# Shaping a minibinder for a Marivirga IPExxxVDY protein

The target is an IPExxxVDY family protein from Marivirga, possibly a single domain of it.

Target sequence: MNKQLWQDTFSVDFQLLAISSPLADFQMAWHINEHAKFSLVRAKDHFIELKKGHFLNTSCFQHQTENISIKLLKNKLNESEGPQAFLIPEMKNIDYFLLIQDDTEELEILNVKSTLSKIKNVILVQILDANRLKSVVNLMT

The starting minibinder, 75 residues long: QNLRAKGMTFEEFMEYLIEEAKEEMGDLEDENNKKFIEFLEKAADPKNPEMKKEARKLSNYLVPEYQEVLLSFLQ

Structure prediction before any mutation:
């Protein structure tokens, strides 16, 4: 049995931005909408399974049209006990991830990065290769 | 979270939301926090002719329980 079976049904079809900012989740979503003209709205929390039967969650905002799906996910998980858990533990210095699935050519990732970098109190916006993240499966669920 | 939002007036509910948002924001002297507070105040001010439009925008940032309550006031 090879390790490829663990990932056979898994594929990454989104572009990924990492955002470092002290803004609260609702502030981040609001400023992204105002600057990039998206329509992010709060959605059901994003859940991951940390241990079998043990789930943690974090905030999720989503912009959904026929051809475009954008998710804003907070990296710090909602947990009040023990060490802080993260959606992507290998990147603890990142506050938010923006996932963009665009079936059109209307959104260019470099333009999105530039627009978000103009938001005051956004410290850094980085384009990431999601396929290089060890914990990328946590973004998919 | 205020599970007792039932029975609140619009003014009481909006005051509760604003205080809860301020607790989440941290530094209220920050310019981005000030801009967001201005947005909340526009959505809460019944004398603002754009109040309902701003409040509908605000509802999109709220957890579902609070969103339902806010929208019920805008009927």

The site centres on a helical stretch of the target carrying Phe26, Gln27, Ala29, Trp30, His31 and Asn33. Around it lie Phe61 on a strand and loop residues including Leu23, Val41, Arg42, Lys120 and Asn121.

All structures and binding outcomes here are computed, and none has been measured. Each trial alters the parent, meaning the best binder design so far.

## Around the target's Trp30

Is the Lys35Glu variant a better binder than the starting design? Yes, it is predicted to bind better. The starting design cannot be placed reliably on the target, whereas the new Glu35, in binder helix 2, rests against the target's Trp30. Reversing the charge may suit a surface with the target's Lys120 nearby. Glu35 is carried forward.

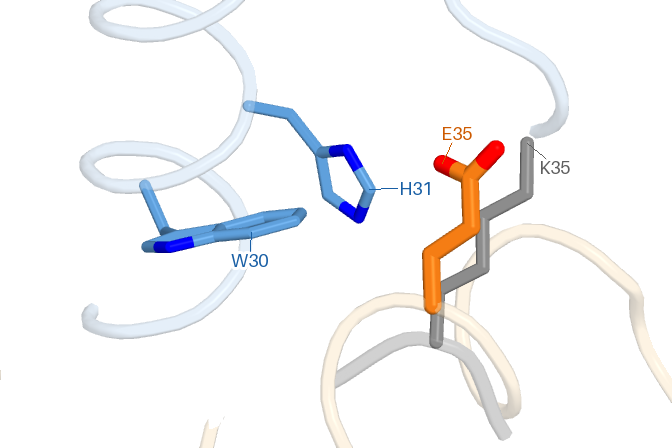
Lys35Glu beside the target's Trp30 and His31, with the old side chain gray, the new one orange and target residues blue. Only one of the repeated predictions is pictured each time, with dashes for its possible hydrogen bonds; only those that persist from model to model count as bonds in the text.

Is the effect of Tyr61Asn on affinity positive, negative or null? Strongly negative, by prediction. Tyr61, in binder helix 3, nestles against the target's Ala29, Trp30 and Phe61, hydrogen bonds to its Asn33 and makes a backbone hydrogen bond to its Arg42. With asparagine, no dependable pose remains, probably because a small polar group cannot cover this hydrophobic patch.

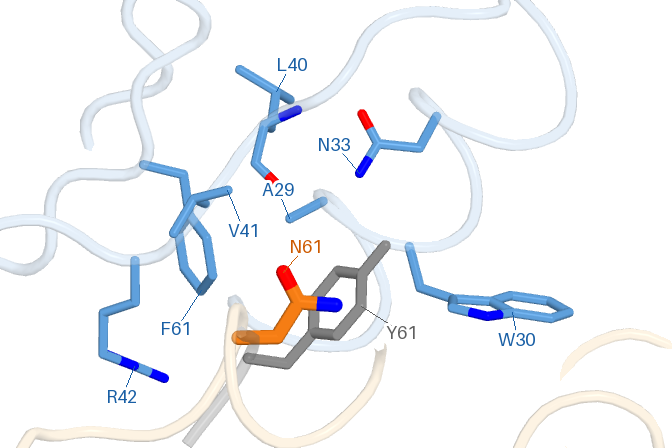
Tyr61Asn laid onto the parent's pose, near the target's Ala29, Trp30, Asn33 and Phe61.

Does Tyr61Glu make this a weaker binder? Yes, far weaker in the model, and again the pose becomes uncertain. Glutamate reaches farther than asparagine, but it offers no ring and would bring a charge into nonpolar surroundings. Tyr61 stays.

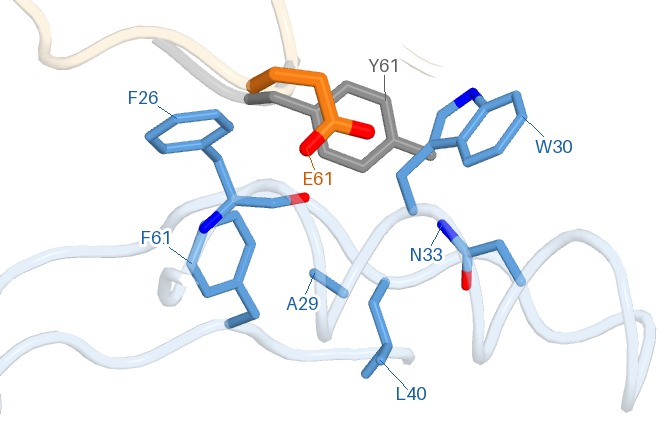
Tyr61Glu laid onto the parent's pose, near the target's Ala29, Trp30 and Phe61.

How does Glu35Arg rate for affinity? Negative, the prediction says. Glu35 lies against the target's Trp30, while the arginine variant, like the lysine original, finds no convincing placement. Arginine often stacks well on tryptophan, so the shared positive charge looks like the trouble.

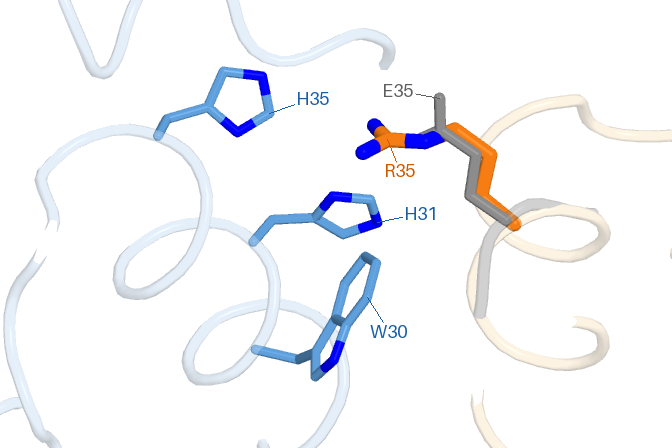
Glu35Arg with the target's Trp30, His31 and His35.

## Along binder helix 2

Would you expect Asn32Ser to help the binder engage the target? Yes, it should help a great deal. Asn32 presses against the target's His31 and Lys120 and hydrogen bonds to the Lys120 backbone. Serine keeps touching Lys120, hydrogen bonds to the target's Asn121 and makes a backbone hydrogen bond to His31, which the binder's Glu35 now also reaches. A smaller side chain seems to let the helix settle closer. Ser32 joins the parent.

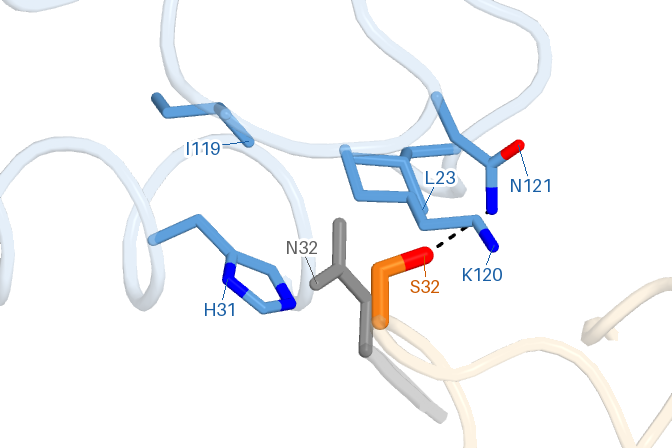
Asn32Ser among the target's Leu23, His31, Lys120 and Asn121.

Good or bad for binding: Phe36Trp? Bad, as modelled. The binder's Phe36 sits against the target's Phe26, Gln27 and Trp30, and tryptophan loses Gln27. Binder Ser32 also loses its hold on the target's His31 and Lys120, and binder Ala21 leaves Phe26. The larger ring appears to shift its neighbours, and a new salt bridge from binder Lys57 to target Glu34 does not compensate.

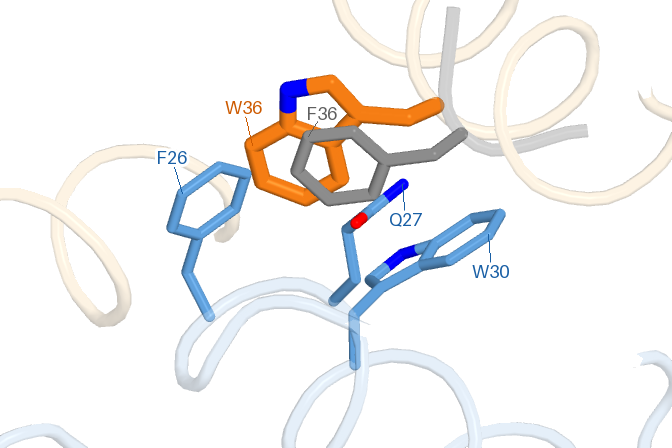
Phe36Trp against the target's Phe26, Gln27 and Trp30.

## Helix 3 and the binder's loops

Does Asn2Leu + Tyr61Phe bind better than the parent? No, it is predicted to bind worse. Binder position 2, in a loop, makes no lasting target contact either way. Phenylalanine at 61 preserves the ring contacts and the backbone bond to the target's Arg42, but cannot hydrogen bond to its Asn33. Binder Glu35 also slips off the target's His31. The missing hydroxyl is a plausible cause, though this pair cannot isolate it.

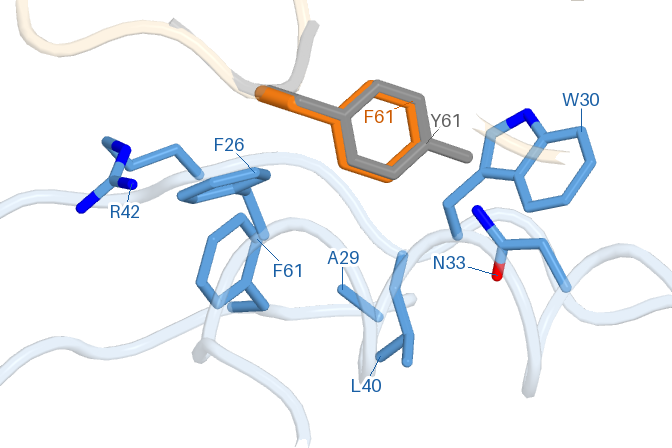
Tyr61Phe with the target's Ala29, Trp30, Asn33, Arg42 and Phe61.

Is the effect of Val63Leu on affinity positive, negative or null? Essentially null in the prediction. In the loop after binder helix 3, both side chains lean on the target's Arg42, and the extra carbon finds no new partner. Val63 stays.

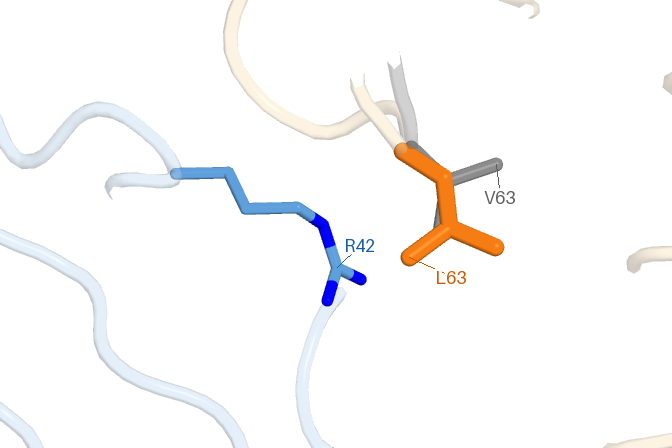
Val63Leu next to the target's Arg42.

Does Leu28Pro + Ser32Ala weaken binding? No, the computed binding is stronger. Binder loop position 28 has no persistent target contact as leucine or proline. Ala32 gives up serine's hydrogen bond to the target's Asn121, but fits against Asn121 and Lys120 and keeps the backbone bond to His31. Binder Met25 gains contact with the target's Phe26. Proline may stiffen the loop and alanine may steady the helix, but the credit cannot be divided. Both are kept.

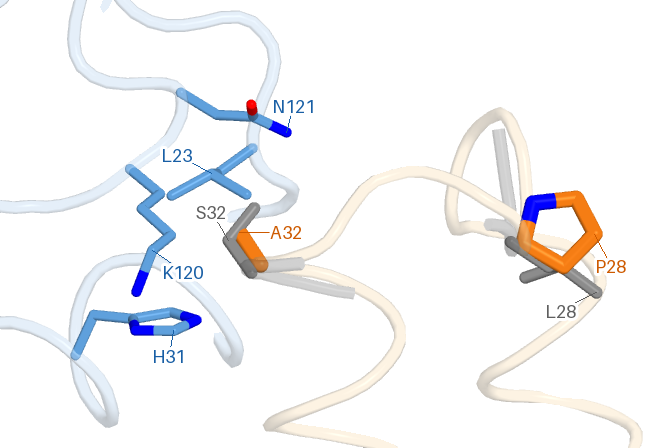
Leu28Pro + Ser32Ala, shown with the target's Leu23, His31, Lys120 and Asn121.

## Across the target's helical face

How does Glu24Arg rate for affinity? Most likely null, going by the model. In binder helix 1, both residues lie against the target's Phe26, and arginine adds a salt bridge to its Asp25. Such pairs can gain little when water competes for both charges. Glu24 remains.

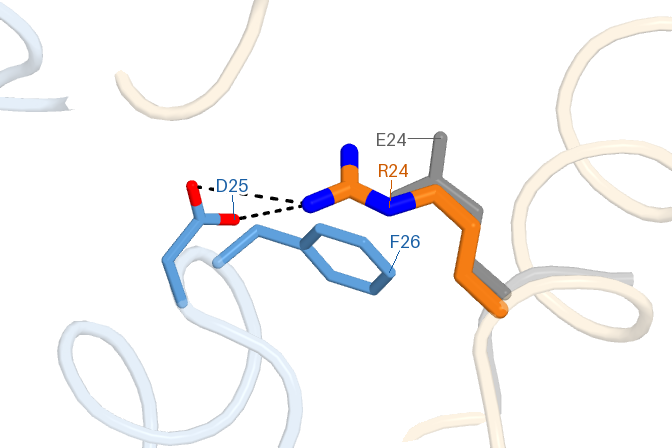
Glu24Arg beside the target's Asp25 and Phe26.

Would you expect Glu35Val to help engagement? No, predicted engagement is about the same. In this parent, Glu35 touches the target's Trp30 and His31 and forms a salt bridge with its Lys120. Valine keeps only Trp30, and binder Met25 leaves the target's Phe26. Given the lysine and arginine results, avoiding positive charge here seems to matter more than supplying a negative one. The parent keeps Glu35.

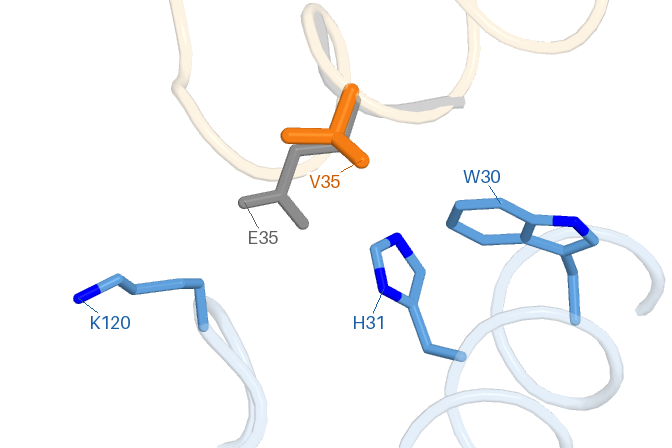
Glu35Val with the target's Trp30, His31 and Lys120.

Good or bad for binding: Tyr61Arg? Very bad, the model predicts. Tyrosine's contacts with the target's Ala29, Trp30, Phe61 and Asn33 give way to an unresolved pose. Arginine is long and has a flat tip, but that charged group appears to be a poor stand-in for an aromatic ring.

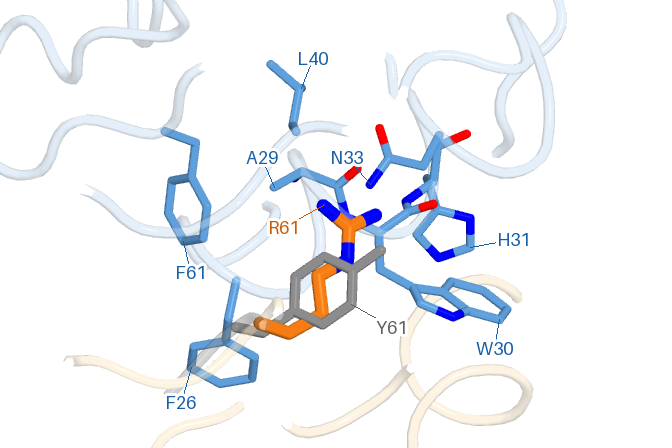
Tyr61Arg laid onto the parent's pose, near the target's Ala29, Trp30 and Phe61.

Is the Glu31Ser variant a better binder than the parent? No, they are predicted to be about equal. Glu31, in binder helix 2, lies along the target's Lys120, which serine only grazes. That contact apparently adds little on its own, and Glu31 stays.

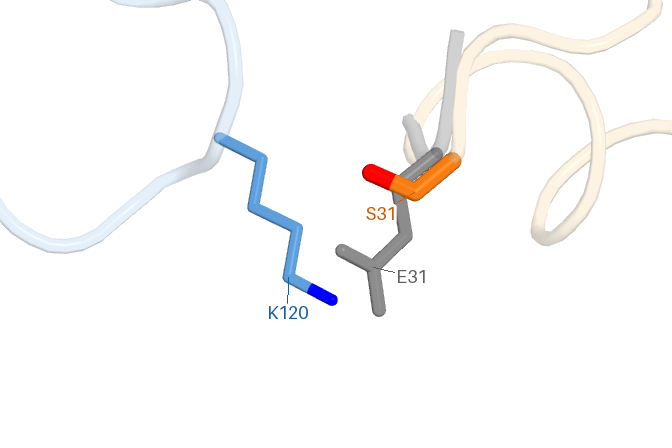
Glu31Ser next to the target's Lys120.

Is the effect of Asn33Ser on affinity positive, negative or null? Positive, by prediction. Both versions of this binder helix 2 residue hydrogen bond to the target's Gln27. With serine, the binder's Ala32 gains side contact with the target's His31, while binder Met25 loses Phe26. Making the same bond with a shorter side chain may allow a snugger fit. Ser33 is carried forward.

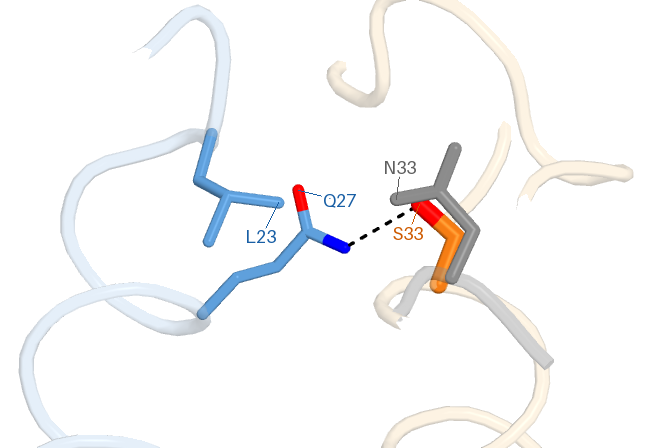
Asn33Ser with the target's Leu23 and Gln27.

## Near the target's Arg42

With Ser33 in place, does Tyr61Arg make a weaker binder? Yes, far weaker in the prediction. The parent's tyrosine still covers the target's Ala29, Trp30 and Phe61 and bonds to its Asn33 and Arg42, and the arginine variant again cannot be placed with confidence. The gain in helix 2 does not make up for the ring.

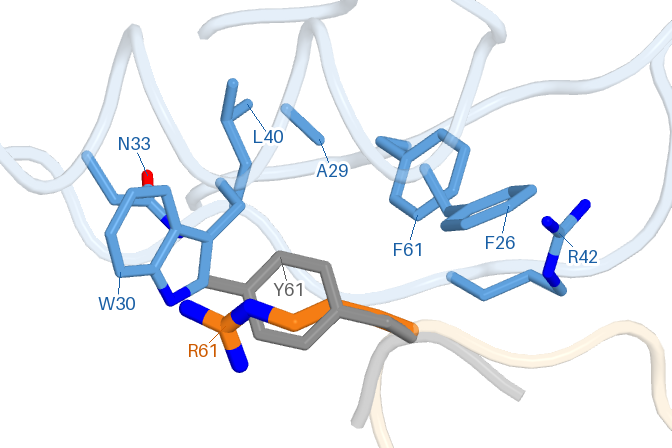
Tyr61Arg with the target's Ala29, Trp30, Asn33, Arg42 and Phe61.

How does Val63Glu rate for affinity? Null, as far as the model can tell. Glutamate keeps valine's contact with the target's Arg42 and adds a salt bridge, while binder Leu62 gains a backbone hydrogen bond to the same arginine. The added bonds do not explain the flat result, though the cost of shedding water may offset them. Val63 is retained.

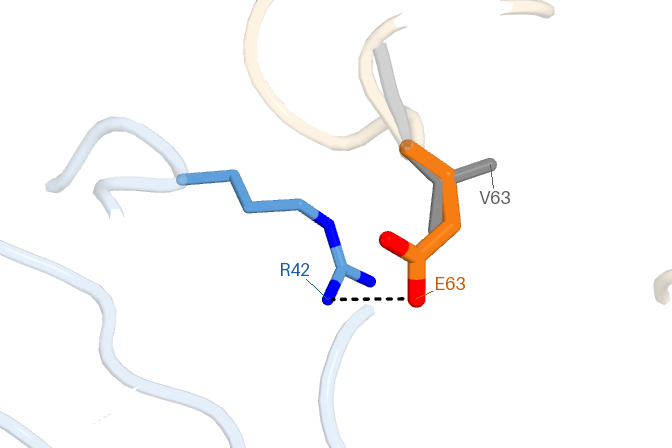
Val63Glu beside the target's Arg42.

## Between the target's His31 and Lys120

Would you expect Ala32Glu to help engagement? No, it is expected to hinder it severely. Ala32 tucks among the target's Leu23, His31, Lys120 and Asn121. Glutamate adds hydrogen bonds to Asn121 and the Lys120 backbone, but loses Leu23, and the binder's Glu31 and Glu35 both lose their salt bridges to Lys120. It probably crowds a tight space.

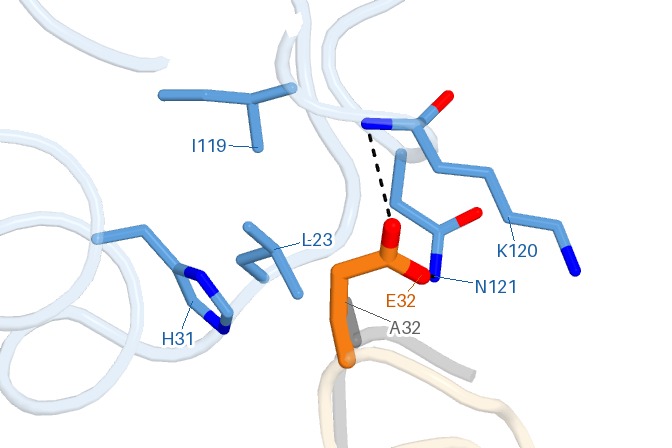
Ala32Glu among the target's Leu23, His31, Lys120 and Asn121.

Good or bad for binding: Ala32Gln? Very bad, as computed. Glutamine makes the same new hydrogen bonds as glutamate but drops the backbone bond to the target's His31. Binder Asp30 trades its bond to the target's Asn121 for a salt bridge with Lys120, which binder Glu31 no longer touches. Since glutamine is neutral, size is the likelier problem with both substitutions.

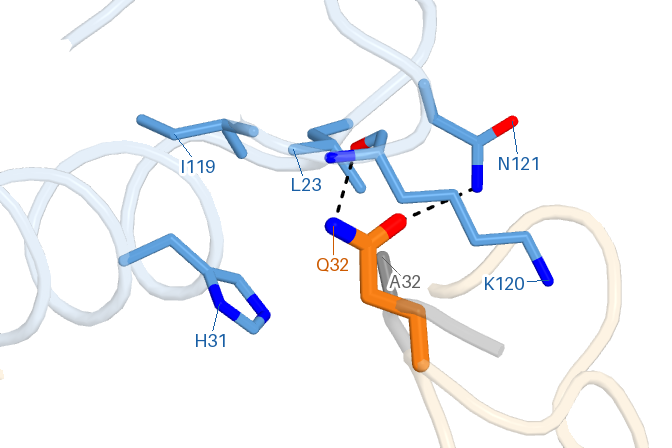
Ala32Gln among the target's Leu23, His31, Lys120 and Asn121.

## What this target wants

The best design carries Leu28Pro + Asn32Ala + Asn33Ser + Lys35Glu. It is predicted to bind far better than the start, with a confidently modelled interface.

Its sequence: QNLRAKGMTFEEFMEYLIEEAKEEMGDPEDEASKEFIEFLEKAADPKNPEMKKEARKLSNYLVPEYQEVLLSFLQ

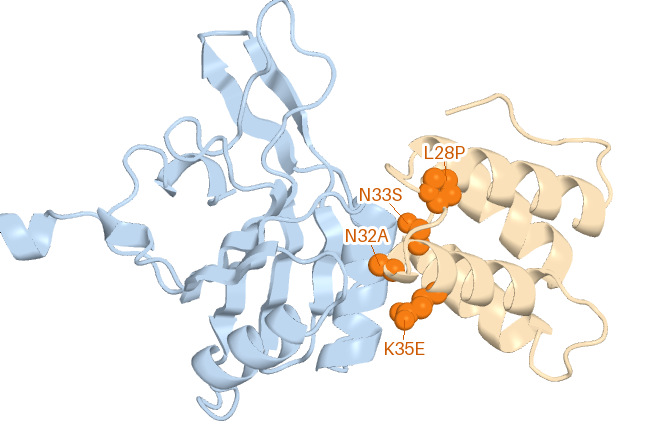
The final complex, with the target pale blue, the binder pale orange and side chains that differ from the start as orange spheres.

The predictions favor aromatic binder residues around the target's Trp30. Tyr61 covers the target's Ala29, Trp30 and Phe61, with a hydroxyl for its Asn33. Binder Phe36 meets the target's Phe26, Gln27 and Trp30, and binder Phe39, never varied, also touches Trp30.

They also favor small side chains early in binder helix 2: alanine or serine at 32, and serine at 33 to bond with the target's Gln27. Binder position 35 accepts glutamate or valine. Positions 24, 31 and 63 tolerate the changes tried, and extra salt bridges at 24 and 63 bring no predicted gain.

What the predictions argue against is replacing the ring at binder position 61 with a polar or charged group, enlarging 36 to tryptophan, putting positive charge at 35, or crowding 32 with a larger side chain, even one that adds hydrogen bonds.